Client: The target is human serine/threonine-protein phosphatase CPPED1: MSAAEAGGVFHRARGRTLAAFPAEKESEWKGPFYFILGADPQFGLIKAWSTGDCDNGGDEWEQEIRLTEQAVQAINKLNPKPKFFVLCGDLIHAMPGKPWRTEQTEDLKRVLRAVDRAIPLVLVSGNHDIGNTPTAETVEEFCRTWGDDYFSFWVGGVLFLVLNSQFYENPSKCPSLKQAQDQWLDEQLSIARQRHCQHAIVFQHIPLFLESIDEDDDYYFNLSKSTRKKLADKFIHAGVKVVFSGHYHRNAGGTYQNLDMVVSSAIGCQLGRDPHGLRVVVVTAEKIVHRYYSLDELSEKGIEDDLMDLIKKK

The starting nanobody, numbered sequentially along its chain, is: QVQLQESGGGLVQPGGSLRLSCAASGFEFSVHFMSWVRQAPGEGREWVSSISQKGEYKYYADSVKGRFTIARDNVKNTLYLLMDSLKSDDTAVYYCARLYYHGYTFDSWGQGTQVTVSS

Computed backbone of the complex, before any changes:
């Protein structure tokens, strides 16, 4: 039995579901509630980025450990407790087959074991977790380590979809796996339409877009124009209100019709002006309200009163 | 346009000290990691030191740890390298550089400043 299974902290998504939230208990509106979103702890990136050697560098990640421990302690202090903590990809820096991957993985597992056992973890795959060009083997490794790469779950009448967005970036070495996700996604979006769920929310590592659906292709930080338009139209048709992503290491986003694309900045290495931080996401019957907090701000002051009022309002 | 201008180099004896400066303009200095890179005659460029946006994280090549200190002043848009206990192996042209988002490579360089350590 693996240490993760014995510890219980990493209750893996299996069978395209998450057992922490049984659908029978979560099918009806029970809000308001909130959850915490973090992204890109990416153990190793600060050193690798600083030295300009991201393929073989990243042999130190003490700073990411301290930042992620700070994030965990900030979350553990929150009252009332969040419904879950989602990490929106790039859990570690070293891609499959690269140096330090095992050590980075074991250190992240150790740090995440400190999360309050009453707060389920939701883990989203990023390009560093499964490779820029995933294969059946790299996807299988991720699933053994962290659980399913795509799945859905319900919380209080809200449908959450977790997607492996690398299949939309480069499926060339795993086309049958992409096809399986596409079929599963169409089924989930059909369920969302039929049930008229209170809200539908997507987590994926790669943003659809950074500012506008019509922006130029970036070839790394956004999905291609044809791909993002096709996905956005499917999401809108199914009533998806927001997509949350990481990957950009900066806060970003915009609105396309009634779909919000929210890009959240990093726990780990920052590539812009944002502090290391977490996003508080409050779900009410009418809307989804979110705000990015620095780790220091959240730890010292907690959630601001206007958001706390929404969380406590019945 | 991005401009990086290094200064402060010179001739110094072994064990001596120098302070290099790099004036930055044409971009938002405070939101980028900045680096010092050096090139000795006949050799490739060697990474020396990097500093994060607000100076929270500083990294040094093993060859300079304990002798060099990187710093930045985001009000003056200036990057610094304080070099102590200089050795002949430190003789090089020193460049100020900005990291490039894609490919983890440097996209902007100054003209460099010569540091010569000789008796």
């Amino acid at each position: 039995m693996s240490a993760a299974e014995a510890g219980g902290v990493f209750h893996r998504a299996r069978g395209r579901t998450l057992a922490a939230f049984p659908a029978e208990k979560e099918s009806e509106w029970k809000g308001p509630f909130y959850f915490i979103l973090g992204a890109d702890p990416q153990f190793g990136l600060i050193k690798a980025w600083s030295t300009g050697d991201c393929d073989n560098g990243g042999d130190e990640w003490e700073q990411e450990i301290r930042l992620t421990e700070q994030a965990v302690q900030a979350i553990n202090k929150l009252n009332p407790k969040p419904k879950f903590f989602v990490l929106c990809g790039d859990l570690i820096h070293a891609m499959p087959g690269k140096p330090w991957r095992t050590e980075q993985t074991e250190d992240l597992k150790r740090v995440l074991r400190a999360v309050d056992r009453a707060i389920p973890l939701v883990l989203v795959s990023g390009n560093h977790d499964i490779g820029n060009t995933p294969t059946a083997e790299t996807v299988e490794e991720f699933c053994r380590t962290w659980g399913d790469d795509y799945f859905s779950f319900w919380v209080g009448g809200v449908l959450f979809l977790v997607l492996n967005s690398q299949f939309y970036e480069n499926p060339s070495k795993c086309p049958s796996l992409k096809q399986a996700q596409d079929q599963w996604l169409d089924e989930q979006l059909s369920i969302a339409r039929q049930r008229h769920c209170q809200h539908a929310i997507v987590f994926q590592h790669i943003p659809l877009f950074l500012e506008s659906i019509d922006e130029d292709d970036d070839y790394y930080f956004n999905l291609s124009k044809s791909t993002r338009k096709k996905l956005a139209d499917k999401f809108i048709h199914a009533g998806v209100k927001v997509v949350f992503s990481g990957h950009y290491h900066r806060n970003a986003g915009g609105t396309y019709q009634n779909l919000d694309m929210v890009v959240s900045s990093a726990i780990g290495c920052q590539l812009g002006r944002d502090p290391h931080g977490l996003r508080v996401v409050v779900v009410t019957a009418e809307k989804i309200v979110h705000r990015y907090y620095s780790l220091d701000e959240l730890s010292e002051k907690g959630i601001e009163d206007d958001l706390m009022d929404l969380i406590k309002k019945k | 346009q991005v401009q990086l201008q290094e200064s402060g180099g010179g001739l110094v004896q072994p064990g001596g000290s120098l302070r290099l400066s790099c004036a930055a303009s044409g971009f938002e200095f405070s939101v980028h990691f900045m680096s010092w890179v050096r090139q000795a005659p006949g050799e490739g460029r060697e990474w020396v030191s990097s500093i994060s946006q607000k100076g929270e994280y500083k990294y040094y090549a093993d060859s300079v740890k304990g002798r060099f200190t990187i710093a930045r002043d985001n009000v003056k848009n200036t990057l610094y390298l304080l070099m102590d206990s200089l050795k002949s192996d430190d003789t090089a042209v020193y460049y100020c550089a900005r990291l490039y988002y894609h490919g983890y490579t440097f996209d902007s360089w100054g003209q460099g400043t010569q540091v010569t350590v000789s008796s």

Consultant: The structures and effects discussed here all come from a prediction model, with no binding measurements behind them.

Client: What happens with the binder swaps Val31Asn and Phe33Met? In CDR1, Val31 rests against target Gly272 and Arg273, and Phe33 against target Trp49 and Cys269.

Consultant: The modelled interface deteriorates sharply from the start. The binder has no reliable placement, so its contacts cannot explain the result, and neither swap can be blamed alone.

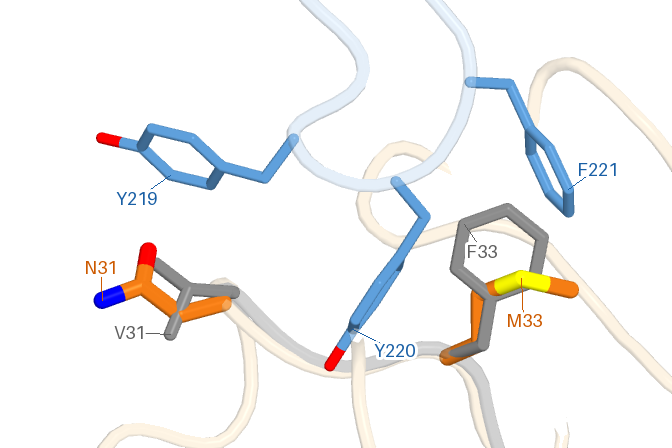
Phe33Met and Val31Asn near target Tyr219, Tyr220 and Phe221, with the old binder overlaid on the new pose (old side chains gray, new orange, target blue). The close-ups each come from a single predicted structure, whose polar contacts are dashed; the text follows the consensus of the predictions, so the two can differ.

Client: How about Phe33Ile with Leu99Phe in CDR3? Both original residues touch target Trp49.

Consultant: This pair is predicted to be strongly deleterious, again without a dependable pose. Position 33 may need an aromatic ring, though each candidate that removes it also changes something else.

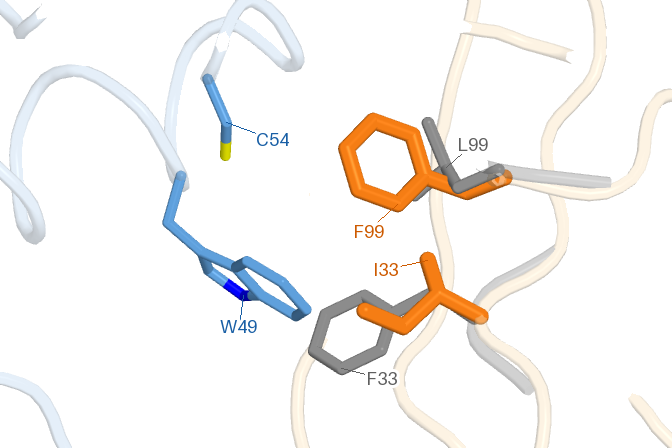
Phe33Ile and Leu99Phe near target Trp49 and Cys54, with the old binder overlaid on the new pose.

Client: And Val31Tyr, Phe33Trp and His102Arg together? His102, in CDR3, lies against target Phe221.

Consultant: The predicted effect is slightly positive, making this the best design so far. Tyr31 touches target Arg273, and Trp33 spreads across Ile46, Trp49 and Ser50 on a target helix. Arg102 contacts target Asp218 and Tyr219, forming a salt bridge and a backbone hydrogen bond with the aspartate. Broader packing and charge pairing probably help, though no swap is isolated. Losses may offset them: binder Glu28 gives up its salt bridge to target Arg273, and binder Tyr57 leaves target Ile46.

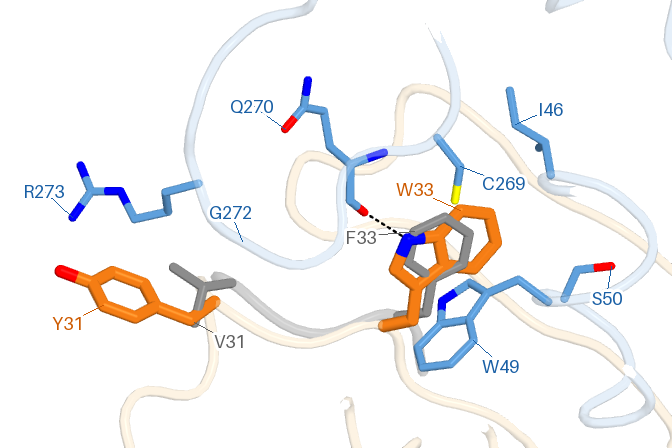
Phe33Trp and Val31Tyr with target Ile46, Trp49, Ser50, Cys269 and Arg273.

Client: From that design, what do Tyr31Val and Leu99Phe do? Tyr31 sits on target Arg273, and Leu99 on target Trp49.

Consultant: The modelled interface deteriorates, and the pose becomes uncertain. Valine may offer too little surface, or phenylalanine may crowd the target helix.

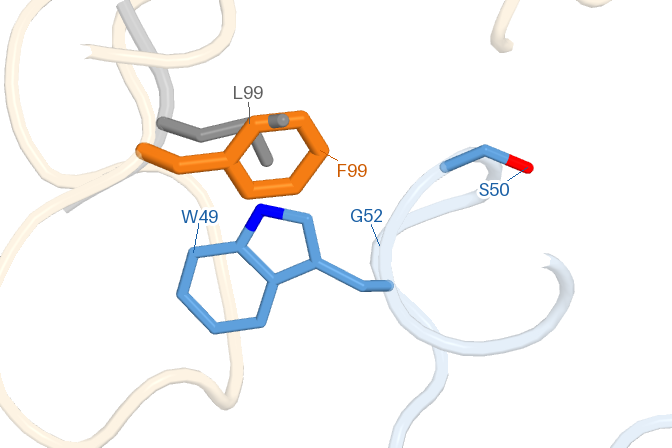
Leu99Phe with target Trp49, Ser50 and Gly52.

Client: What about Tyr31Val, Trp33Phe and Gln53Glu? Trp33 covers the target helix, while Gln53, in CDR2, hydrogen-bonds to the target backbone at Gln270 and Gly272.

Consultant: The predicted effect is strongly negative, with no trustworthy contacts to inspect. Glutamate cannot donate hydrogen bonds as glutamine does, which might add to any cost of shrinking both CDR1 residues.

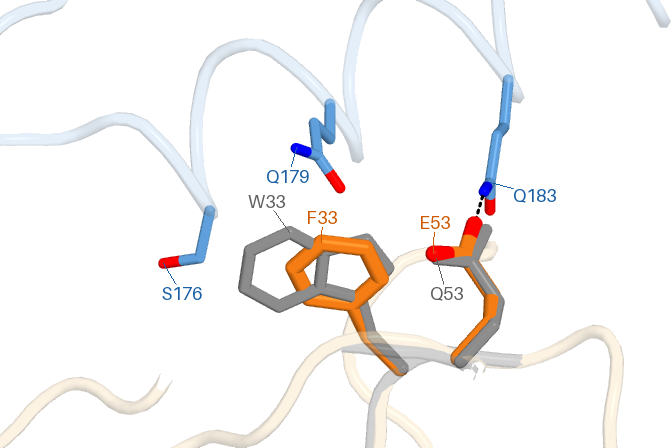
Trp33Phe and Gln53Glu near target Ser176, Gln179 and Gln183, with the old binder overlaid on the new pose.

Client: Suppose Tyr31Val and Trp33Phe come with Thr105Trp instead? Thr105, in CDR3, has no consistent target contact.

Consultant: That candidate is predicted to be deleterious. Its placement is unreliable, and the smaller CDR1 side chains cannot be judged separately from the added tryptophan.

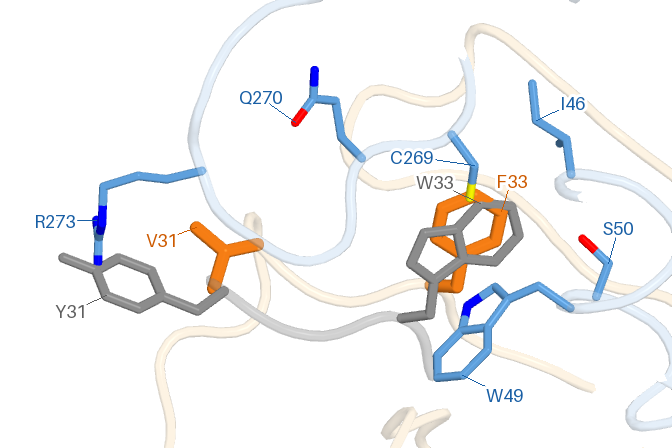
Trp33Phe and Tyr31Val with target Ile46, Trp49, Ser50 and Arg273.

Client: And Tyr31Val and Trp33Phe with Tyr101Gln? Tyr101, in CDR3, leans on target Arg250.

Consultant: The modelled interface deteriorates greatly, and no convincing pose emerges. Lost aromatic surface is a plausible cause, but contacts cannot confirm it. The best design so far keeps Tyr31, Trp33 and Arg102.

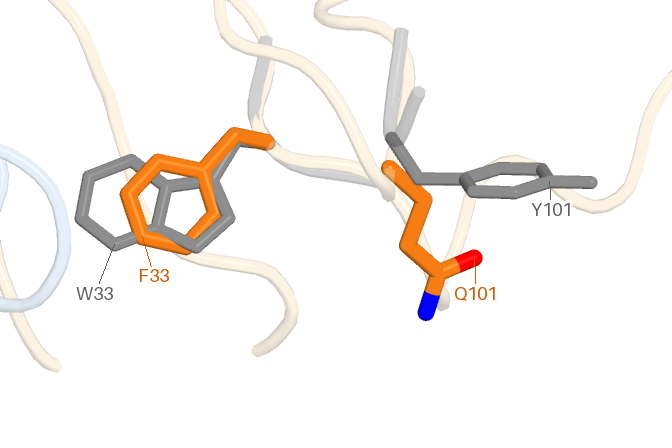
Trp33Phe and Tyr101Gln, with the old binder overlaid on the new pose and no target residue near enough to draw.

Client: What does Ser30Asp do alone? Ser30 is in CDR1 and has no steady partner on the target.

Consultant: It is predicted to be strongly beneficial and is carried forward. Asp30 forms a salt bridge with target Arg273, binder Glu28 regains its own bridge to that arginine, and Tyr31 adds contact with target Gly272. Arginine's broad, positive guanidinium group can engage both carboxylates, which likely anchors CDR1 to this target loop.

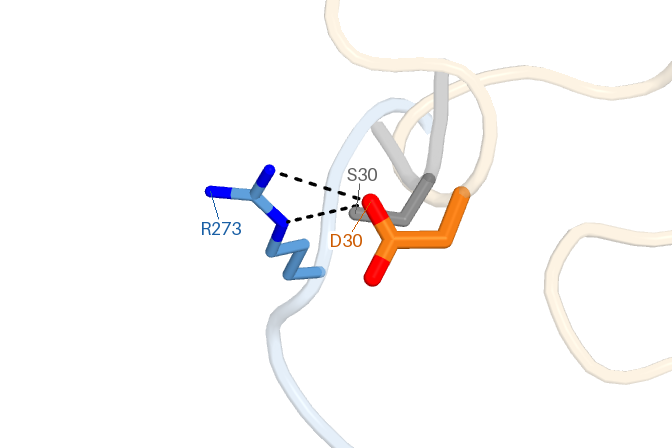
Ser30Asp with target Arg273.

Client: How does Tyr104Gln fare? This CDR3 tyrosine nestles against target Trp49, Cys54, Tyr220 and Leu271.

Consultant: It is predicted to be roughly neutral, so the tyrosine stays. Gln104 still touches target Cys54 and hydrogen-bonds to target Asp55. Binder Tyr101 gains a hydrogen bond to target Arg250, while Arg102 trades its salt bridge with target Asp218 for a backbone hydrogen bond. New polar contacts may compensate for the lost packing.

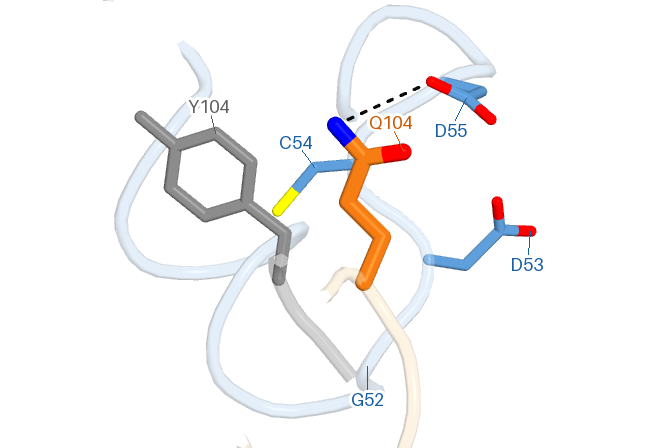
Tyr104Gln near target Gly52, Asp53, Cys54 and Asp55, with the old binder overlaid on the new pose.

Client: What about Gln53His, replacing the amide that bonds to the backbone of target Gln270 and Gly272?

Consultant: The predicted effect is negative. His53 lies against target Arg273 without those hydrogen bonds, and binder Glu28 loses its salt bridge, although Tyr31 gains a hydrogen bond to target Arg250. The rigid ring probably cannot reach the backbone as the flexible glutamine does.

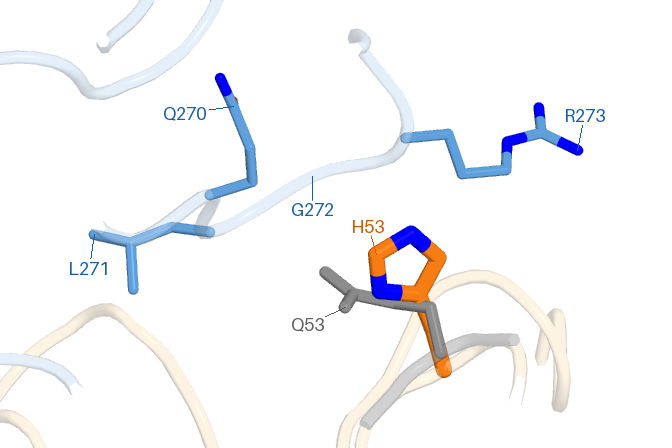
Gln53His with target Gln270, Leu271, Gly272 and Arg273.

Client: And Glu28Gln in CDR1? Glu28 both touches target Arg273 and pairs with its charge.

Consultant: The modelled interface deteriorates. Gln28 only grazes the arginine, and binder Tyr31 loses contact with target Gly272. Since glutamine is nearly the same size, the negative charge appears to be what matters.

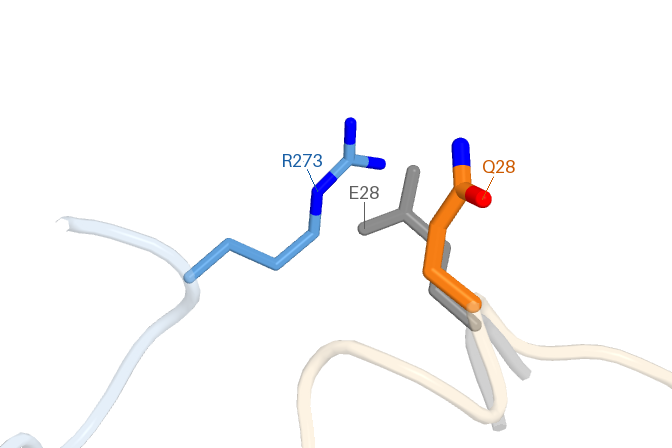
Glu28Gln with target Arg273.

Client: What happens with Tyr104Trp, where the tyrosine meets target Trp49, Cys54, Tyr220 and Leu271?

Consultant: The modelled interface improves greatly, and this becomes the best design so far. Trp104 keeps those neighbours and adds target Leu45 and Phe221. Binder Arg102 gains a hydrogen bond to the backbone of target Asp218, and binder Thr105 settles against target Gly52. The larger ring system probably fills this hydrophobic pocket more completely. Tyrosine may fill it only partly, which would explain why glutamine's polar contacts can match it.

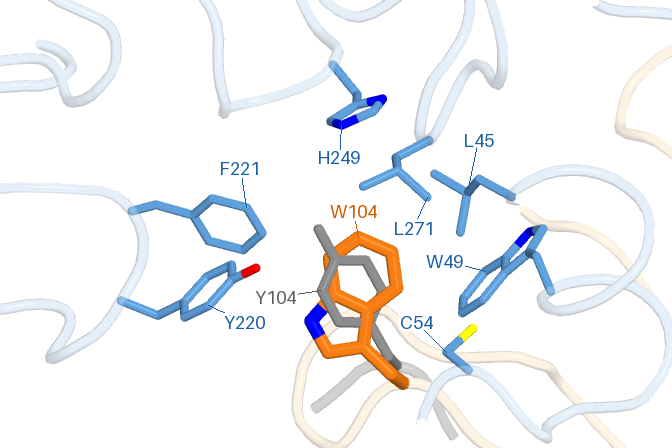
Tyr104Trp with target Leu45, Trp49, Cys54, Tyr220, Phe221 and Leu271.

Client: How about Trp33Val with Tyr57Leu? Trp33 covers target Ile46, Trp49 and Ser50. Tyr57, in CDR2, touches target Gln63 and His276 and hydrogen-bonds to the histidine.

Consultant: Together they are predicted to be severely deleterious, leaving no credible pose. Valine likely covers too little of the helix, and leucine has no hydroxyl for hydrogen bonding, but their separate costs are unknown.

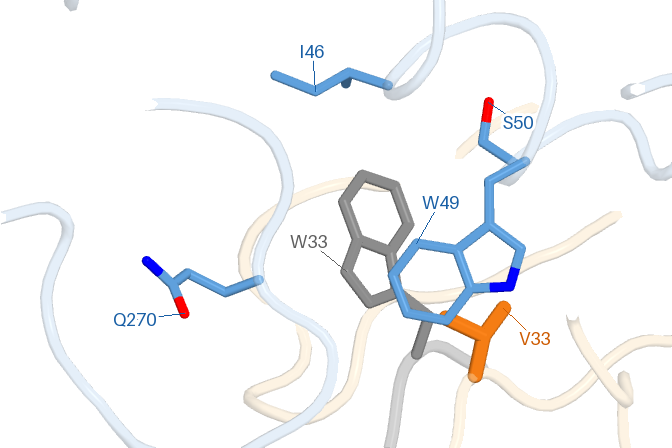
Trp33Val with target Ile46, Trp49, Ser50 and Gln270.

Client: What does Glu28Gln do with Trp104 present? Glu28 still forms its salt bridge with target Arg273.

Consultant: The predicted effect is again negative. Gln28 makes no lasting target contact. Binder Tyr31 slips off target Arg250 and Gly272, and Arg102 loses its backbone hydrogen bond to target Asp218, although Tyr57 gains a hydrogen bond to target Arg66. The charge seems to matter even with the pocket better filled.

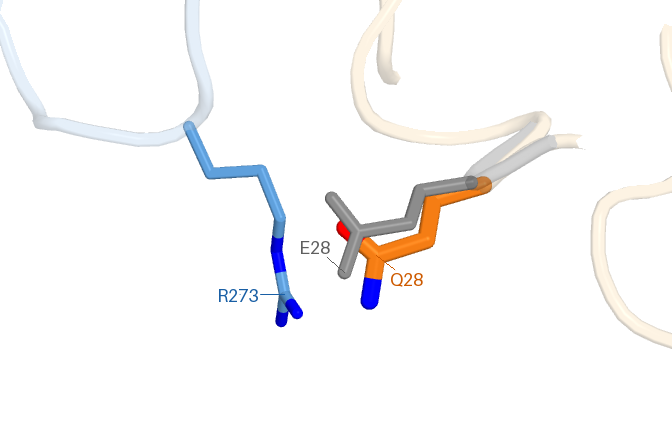
Glu28Gln beside target Arg273.

Client: Which design comes out best overall?

Consultant: The one carrying Ser30Asp, Val31Tyr, Phe33Trp, His102Arg and Tyr104Trp, whose confidently modelled interface improves greatly on the start: QVQLQESGGGLVQPGGSLRLSCAASGFEFDYHWMSWVRQAPGEGREWVSSISQKGEYKYYADSVKGRFTIARDNVKNTLYLLMDSLKSDDTAVYYCARLYYRGWTFDSWGQGTQVTVSS

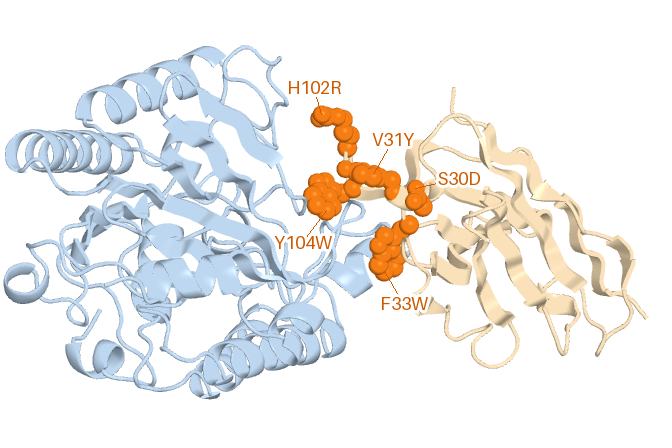
The whole final complex, with the target pale blue, the binder pale orange and side chains that differ from the start as orange spheres.

Client: So what does this target want from a binder?

Consultant: The predictions most clearly favor acidic side chains at binder positions 28 and 30, paired with target Arg273, and tryptophan at 104, in the pocket lined by target Leu45, Trp49, Cys54, Tyr220, Phe221 and Leu271. They also favor glutamine at 53 for hydrogen bonds to the target backbone. Single swaps support each of these.

With less certainty, because the swaps come in groups, they favor binder Trp33 and Leu99 against the target helix around Trp49, tyrosines at binder positions 31, 57 and 101, and binder Arg102 beside target Asp218. They argue against neutralizing position 28, putting histidine at 53, and combinations that shrink the aromatic side chains or place phenylalanine at 99.